# Mutating a minibinder against a cytochrome b5 heme-binding domain

The target is a cytochrome b5 heme-binding domain-containing protein from flowering plants (Mesangiospermae).

Target sequence: MRVVFRKLWKIEDLAMYNGTDADGSPILLGILGSVFDVTKGRSHYGPGGGYHHFAGRDASRAFVSGNFTGDGLTDSLHGLSSVEVKSVVDWRDFYNRSYM

Starting 72-residue minibinder: MEEEFNIKELIKLLDPLQEQFDKLMKKSPDDPDLFPAKQFLKQGKKFAKKGNKEKLIKLIKMLRKVIKTLAQ

The predicted pose of the binder on its target:
Amino acid sequence: MRVVFRKLWKIEDLAMYNGTDADGSPILLGILGSVFDVTKGRSHYGPGGGYHHFAGRDASRAFVSGNFTGDGLTDSLHGLSSVEVKSVVDWRDFYNRSYM
Amino acid sequence: MEEEFNIKELIKLLDPLQEQFDKLMKKSPDDPDLFPAKQFLKQGKKFAKKGNKEKLIKLIKMLRKVIKTLAQ
């Protein structure tokens, strides 16, 4: 089983991996505390891509809220319905299978 | 010039995006970047039902980019 090591990522450290560095740094995405290397998806997560606003961020709440601003990019599930929480869990579980 | 769409016009923009997504899912069901697009199409329909024009516009703009990239 390989999640890219479940290290406790600080927000500022994760944010460095948003695909804007010229030196080929990886692109990382947070979902429910898991961190995924989405570099192979650079066409989506890199500059100009439709998912770029998630790059270097935790996108858990934004996935169901549609708030892609900075305060909406968090792993907080407070106030979400059970259906919404399941949607985020399903996304993380899918990426465990698909981006590994 | 920026033109403001009403909610019914925005809903009609979702239809071709859903149709293109359905074709992509048949061709490449294992593409991991299709999974978030599926959710955002569903969320767009929710915002349309609630009349949340601002969030619907943001989702449509994102989905156009994503689907264009997936189609390449």
């Amino acid at each position: 089983m390989r999640v890219v090591f479940r290290k406790l990522w600080k927000i500022e450290d994760l944010a460095m991996y948003n695909g804007t560095d010229a030196d080929g740094s990886p692109i990382l995405l947070g979902i429910l505390g898991s961190v995924f290397d989405v570099t192979k998806g650079r066409s989506h997560y890199g500059p100009g891509g439709g998912y770029h606003h998630f790059a270097g961020r935790d996108a858990s709440r934004a996935f169901v809220s549609g708030n892609f601003t900075g305060d909406g990019l968090t792993d907080s599930l407070h106030g979400l319905s059970s259906v919404e929480v399941k949607s985020v869990v399903d996304w993380r579980d899918f990426y465990n299978r698909s981006y590994m | 010039m920026e033109e403001e769409f009403n909610i019914k016009e925005l809903i009609k923009l979702l239809d071709p995006l859903q149709e293109q997504f359905d074709k992509l899912m048949k061709k490449s069901p294992d593409d991991p970047d299709l999974f978030p697009a599926k959710q955002f199409l569903k969320q767009g329909k929710k915002f349309a039902k609630k009349g949340n024009k601002e969030k619907l516009i943001k989702l449509i703009k994102m989905l156009r980019k994503v689907i264009k990239t997936l189609a390449q």

The target site includes helical residues such as His44, Phe54, Phe63, Trp91 and Phe94, with loop segments at Gly48–Tyr51 and Gly66–Phe68. The binder faces it with helices 2 and 3. All structures here are predicted, and every binding outcome is computed from them rather than measured.

Each trial mutates the current lead, initially the starting design, and is compared with it. Mutated positions always belong to the binder, and the residues they contact belong to the target.

## Trial 1: F47Y and T69P

Phe47, in helix 2, rests against target Gly66, while Thr69, in helix 3, touches Ser43 and His44. The double mutant ranks lower. Tyr47 hydrogen-bonds to the Ser65 backbone, but binder Lys55 loses its bond there, and Pro69 makes no steady contact. Proline may disturb helix 3, although the two effects cannot be separated.

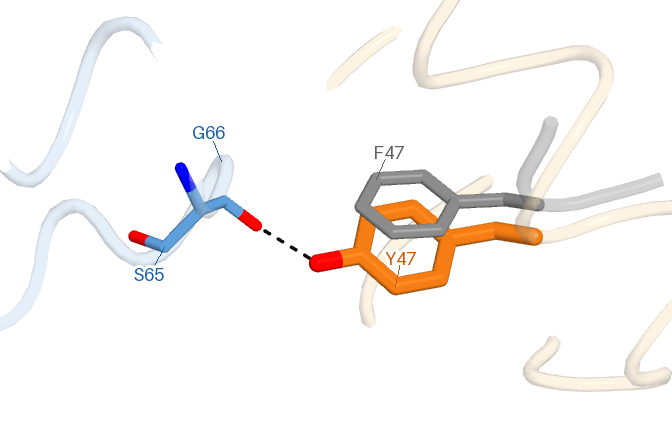
F47Y near target Ser65 and Gly66, with the old side chain gray, the new one orange and target residues blue. Here and below, any dashes link polar atoms that lie close in one sampled model; the description keeps to bonds found in a majority of the models.

## Trial 2: F35Y and M62L

Phe35, in helix 2, contacts target Phe63, Asp90, Trp91 and Phe94. Met62, in helix 3, lies against Gly50, Tyr51, His53 and Phe68. The ranking is essentially unchanged, so the lead stays. Tyr35 keeps the aromatic partners, and Leu62 trades Gly50 and His53 for Phe54. Both mutations may be neutral, or their effects may cancel.

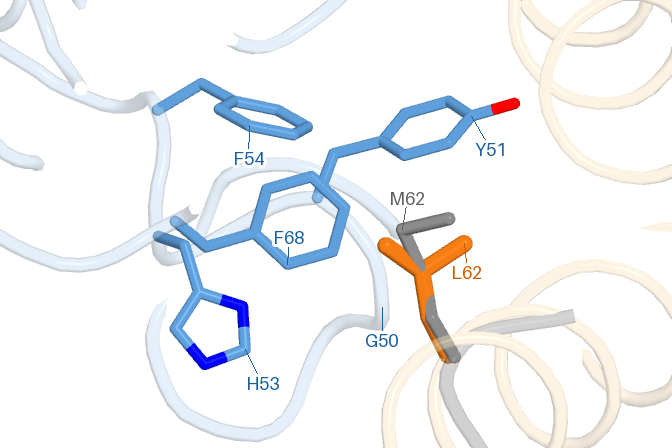
M62L with target Gly50, Tyr51, His53, Phe54 and Phe68.

## Trial 3: P36L

Pro36, in helix 2, nestles against target Tyr51 and Trp91. With leucine there, the design is predicted to bind worse. Leu36 additionally reaches Phe63 and Tyr95, while binder Phe35 loses Asp90. Proline's compact ring probably fits these aromatics better than a projecting side chain does.

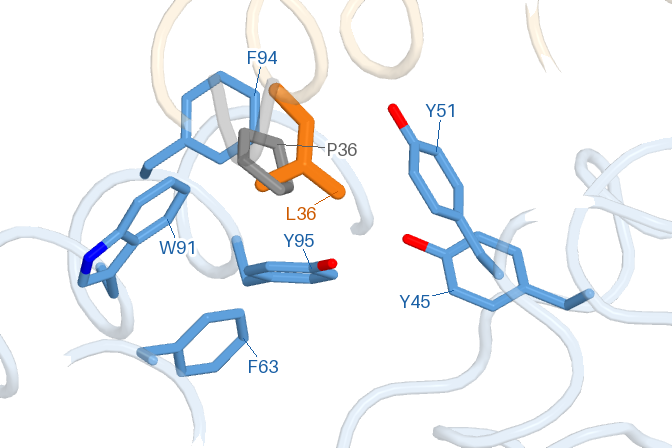
P36L among target Tyr51, Phe63, Trp91 and Tyr95.

## Trial 4: F35Y and F47N

Phe35 sits by target Phe63, Asp90, Trp91 and Phe94, and Phe47 by Gly66. This pair outperforms the current lead in silico and replaces it. Tyr35 retains the aromatic contacts, Asn47 has no steady partner, and binder Gln43 gains a hydrogen bond to the target's Phe63 backbone. That bond may help, but neither mutation can be credited alone.

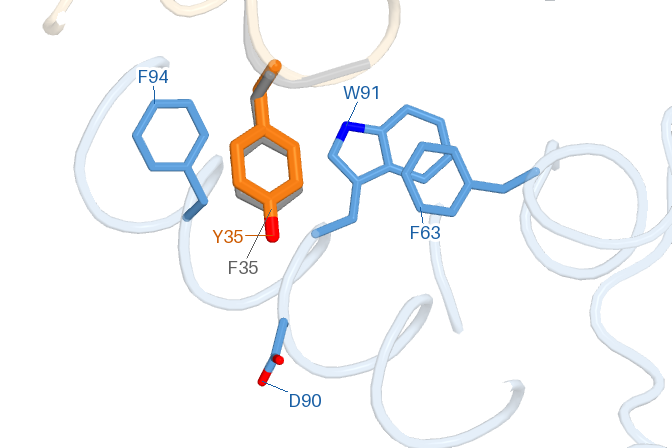
F35Y beside target Phe63, Asp90, Trp91 and Phe94.

## Trial 5: P36V and F40W

Pro36 touches target Tyr51 and Trp91, and Phe40, a helical turn away, meets Tyr51, Phe54, Phe63 and Phe68. The modelled interaction gets much weaker. Val36 adds Phe94 and Trp40 adds Trp91, yet binder Tyr35 loses Phe63 and Trp91. The extra bulk plausibly crowds the aromatic cluster and displaces the neighbouring tyrosine.

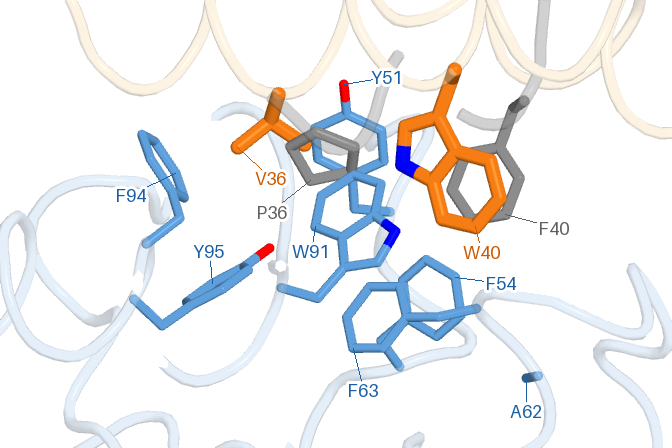
P36V and F40W with target Tyr51, Phe54, Phe63, Trp91 and Phe94.

## Trial 6: P36M

Flexible methionine replaces the proline lying against target Tyr51 and Trp91. The variant underperforms in silico. Met36 extends to Phe94 and Tyr95, but binder Tyr35 again loses Phe63 and Trp91, and binder Pro32 loses a backbone hydrogen bond to Tyr95. Flexibility apparently does not make up for the added length.

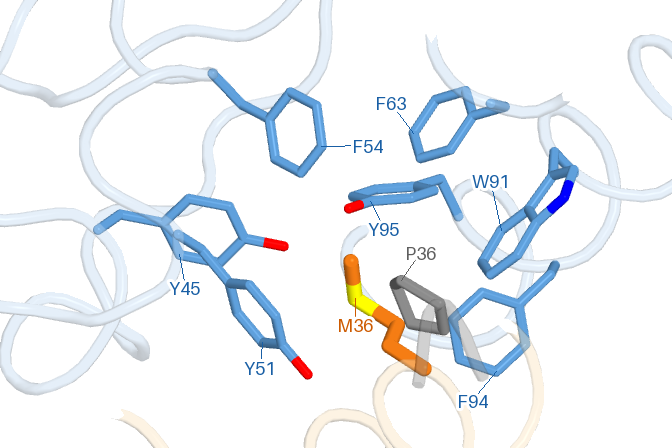
P36M among target Tyr51, Trp91, Phe94 and Tyr95.

## Trial 7: L59K

Leu59, in helix 3, makes a hydrophobic contact with target Phe68. Lysine at this position ranks lower. It only grazes Gly66, and binder Lys55 loses its hydrogen bond to the Ser65 backbone. A flexible, charged side chain is probably a poor cover for the Phe68 ring.

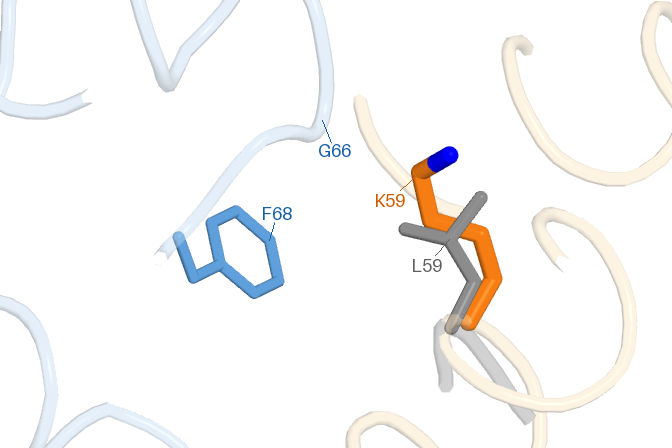
L59K near target Gly66 and Phe68.

## Trial 8: L59Y

The same leucine, resting on target Phe68, becomes tyrosine. The design is predicted to bind better and becomes the current lead. Tyr59 keeps Phe68, lies against Gly66 and hydrogen-bonds to that glycine's backbone. A ring with a polar tip seems to suit this mixed surface, even though binder Gln43 loses its bonds to the Phe63 and Val64 backbones.

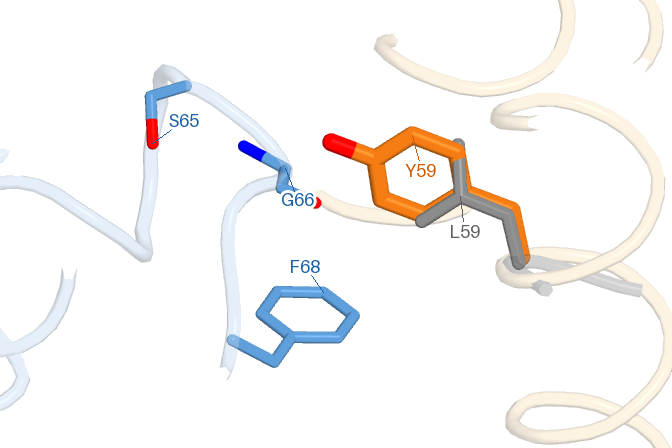
L59Y beside target Ser65, Gly66 and Phe68.

## Trial 9: N47F and K58N

Asn47 has no steady partner, and Lys58, in helix 3, only brushes target Gly66. The modelled interaction gets stronger, and both mutations are carried forward. The restored Phe47 touches Ser65, while Asn58 hydrogen-bonds to the Gly66 backbone and contacts Phe68. Its short amide may complement this loop well, though the trial does not isolate it. Binder Gln39 and Phe40 also gain contact with target Trp91.

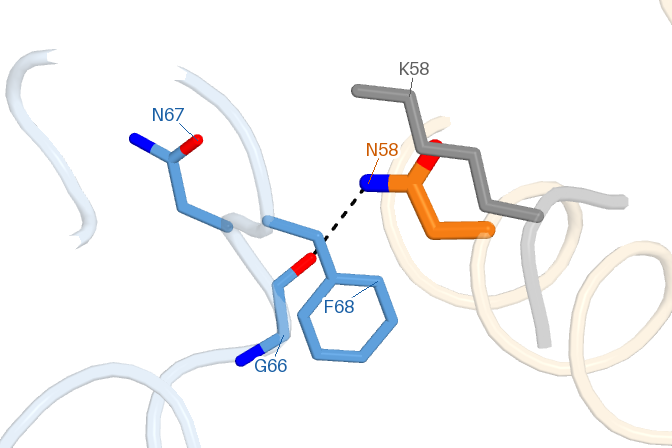
K58N with target Gly66, Asn67 and Phe68.

## Trial 10: M62I

In the current lead, Met62 touches target Tyr51, His53 and Phe68. Isoleucine here ranks far lower. It keeps the same partners, so the contacts do not explain the drop. Its branching close to the backbone may fit poorly, a constraint that methionine and the earlier leucine both avoid.

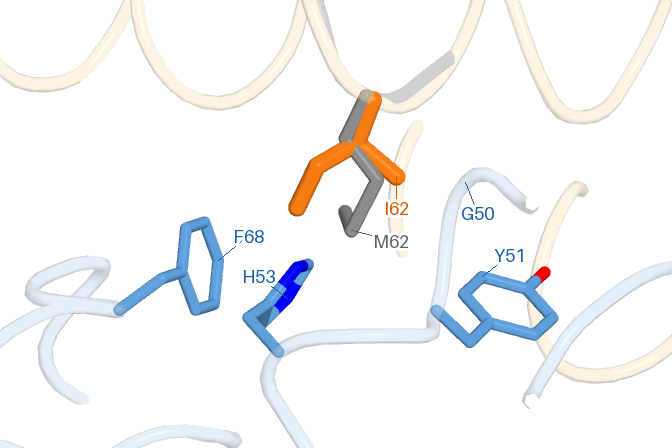
M62I among target Gly50, Tyr51, His53 and Phe68.

## Trial 11: V66E and L70A

Toward the end of helix 3, Val66 covers target Gly50 and Tyr51, and Leu70 meets His44. The pair is predicted to bind much worse. Glu66 hydrogen-bonds to Tyr51 but leaves Gly50, and Ala70 loses steady contact. Binder Pro36 also loses Tyr51, and binder Phe40 loses Phe54. Adding charge while removing hydrophobic surface probably unsettles the wider interface.

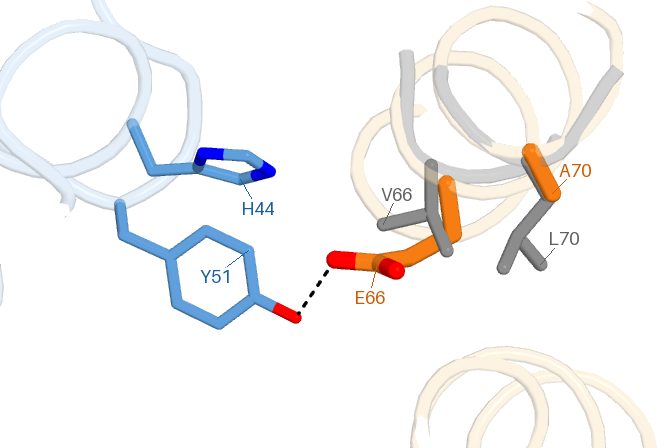
V66E and L70A near target His44 and Tyr51, with the old binder laid onto the new pose.

## Trial 12: P32A and P36I

Pro32, in helix 2, skims target Phe94 and Ser98, while Pro36 now contacts Tyr51, Trp91 and Phe94. Replacing both weakens the modelled interaction. Ala32 settles against Phe94 and Ile36 adds Tyr95, but binder Tyr35 loses Trp91. This resembles the earlier displacement by larger residues at position 36, although Ala32 may contribute.

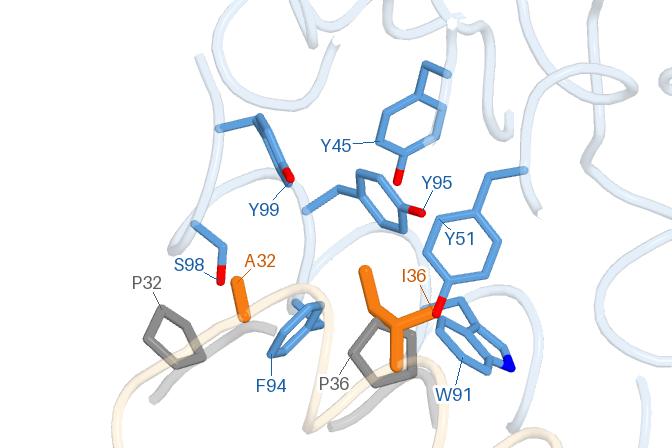
P32A and P36I with target Tyr51, Trp91, Phe94, Tyr95 and Ser98.

## Trial 13: P36I and M62T

Pro36 and Met62 both touch target Tyr51; the proline also meets Trp91 and Phe94, and the methionine His53 and Phe68. This combination ranks lower. Ile36 reaches Tyr95, whereas Thr62 retains only Tyr51. Binder Tyr35 loses Trp91, and binder Tyr59 loses its bond to Gly66. Threonine is probably too short to span methionine's partners, though either mutation could be costly.

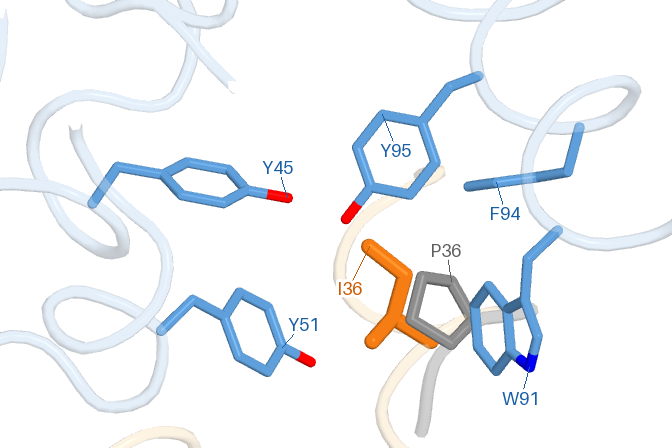
P36I beside target Tyr51, Trp91, Phe94 and Tyr95.

## Trial 14: K65V and T69Y

Lys65, in helix 3, lies along target Gly50, and Thr69 touches Ser43 and His44. The variant underperforms by a wide margin in silico. Val65 keeps Gly50, but Tyr69 loses Ser43. As in trial 11, binder Asp33 loses its hydrogen bond to target Tyr99, and Pro36 and Phe40 lose aromatic partners. A bulky ring at this edge may shift the whole binder, although valine could share the responsibility.

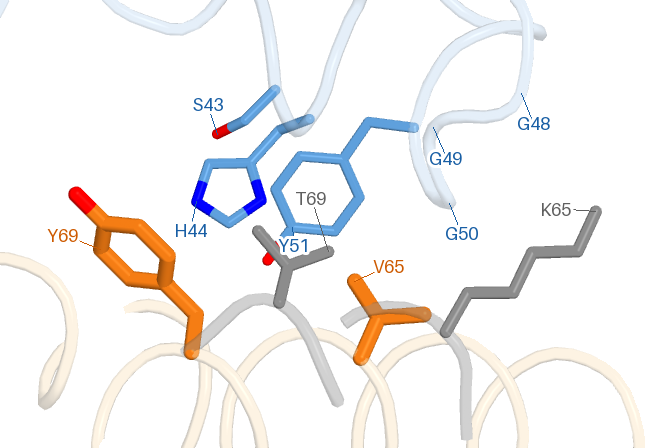
K65V and T69Y near target Ser43, His44 and Gly50.

## Trial 15: P36I and M62I

Isoleucine replaces both Pro36, against target Tyr51, Trp91 and Phe94, and Met62, against Tyr51, His53 and Phe68. The design is predicted to bind worse. Both positions keep their partners and Ile36 adds Tyr95, but binder Tyr35 loses Trp91 and binder Tyr59 loses its Gly66 bond. The drop is smaller than for M62I alone, suggesting that the effects do not simply add.

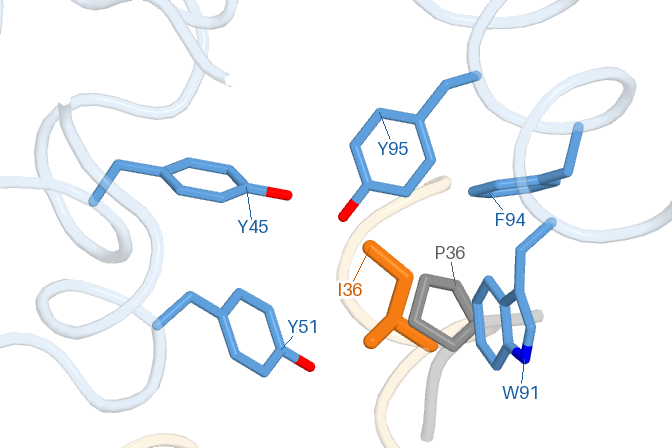
P36I with target Tyr45, Tyr51, Trp91, Phe94 and Tyr95.

## Trial 16: Q39V and Y59V

Gln39, in helix 2, touches target Trp91, while Tyr59 bonds to the Gly66 backbone and covers Phe68. The modelled interaction becomes far weaker. Val39 contacts Phe63 instead, and Val59 scarcely reaches Phe68 and forms no hydrogen bond. Binder Pro36 and Phe40 also lose Trp91. Shortening both side chains probably loosens both helices' hold.

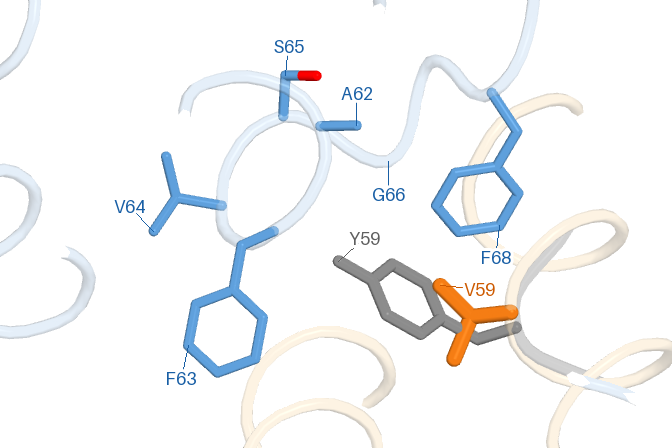
Y59V near target Ser65, Gly66 and Phe68.

## Trial 17: F47I

Phe47 rests on target Ser65. With isoleucine, the design ranks about the same, and the lead keeps phenylalanine. Ile47 has no steady contact, while binder Lys55 now lies against Ser65. The ring appears dispensable, which points indirectly to Asn58 as the main contributor in trial 9.

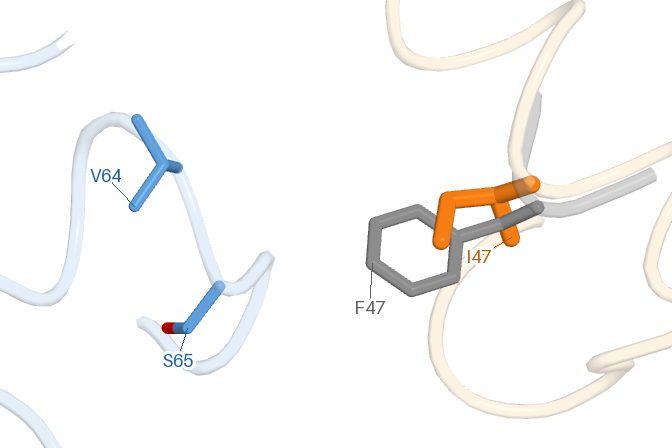
F47I beside target Val64 and Ser65.

## Trial 18: Q39E and Q72L

Gln39 contacts target Trp91, and Gln72, at the binder's C-terminus, has no steady partner. The pair underperforms in silico. Glu39 shifts to Phe63, binder Phe40 loses Trp91, and binder Pro36 loses Phe94. Since Leu72 stays out of steady contact, a charge beside the aromatic cluster is the likelier cause.

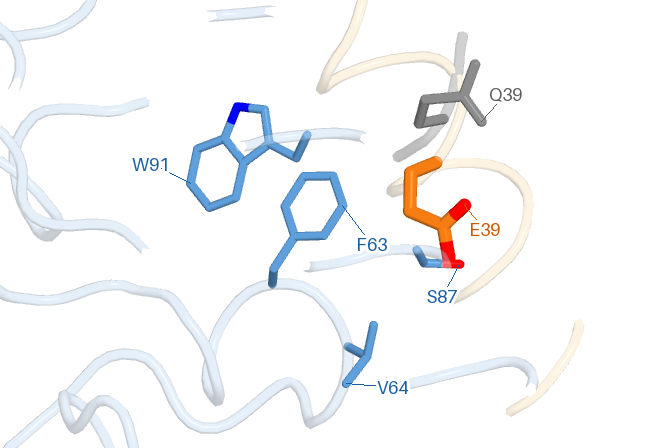
Q39E with target Phe63, Val64, Ser87 and Trp91.

## The resulting design

The best design is the lead from trial 9: MEEEFNIKELIKLLDPLQEQFDKLMKKSPDDPDLYPAKQFLKQGKKFAKKGNKEKLINYIKMLRKVIKTLAQ

It differs from the start by F35Y, K58N and L59Y, position 47 having returned to phenylalanine. It ranks far higher than the starting design, and its interface is predicted with confidence.

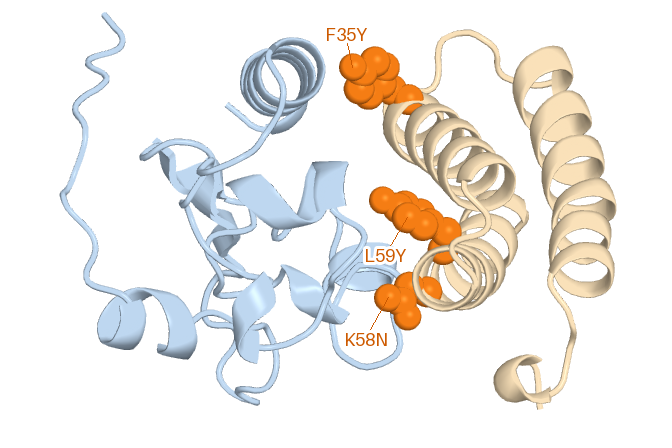
The whole complex, with the target pale blue, the binder pale orange and side chains that differ from the start as orange spheres.

## What this target wants from a binder

On binder helix 2, the predictions favor compact Pro36 and aromatic Phe40 against the target cluster that includes Tyr51, Phe54, Phe63, Trp91 and Phe94. Tyr35 and neutral Gln39 flank them, and Asp33 hydrogen-bonds to target Tyr99. Every variant replacing Pro36 ranks lower, even when the new residue reaches more of the target. Position 47 is comparatively tolerant.

On helix 3, they favor side chains that both contact target Phe68 and hydrogen-bond to the Gly66 backbone: tyrosine at 59 and, on less direct evidence, asparagine at 58. Position 62 suits methionine, or perhaps leucine. Lys65, Val66, Thr69 and Leu70, which cover the target's Ser43, His44, Gly50 and Tyr51, appear worth keeping, though they are tested only in paired mutations.

The predictions argue against larger residues at 36, lysine at 59, and isoleucine or threonine at 62. Paired mutations also caution against tryptophan at 40, glutamate at 39 or 66, valine at 39 or 59, and proline or tyrosine at 69. Overall, the favored binder preserves its close fit to the aromatic cluster while adding hydrogen bonds to the target's loop backbone.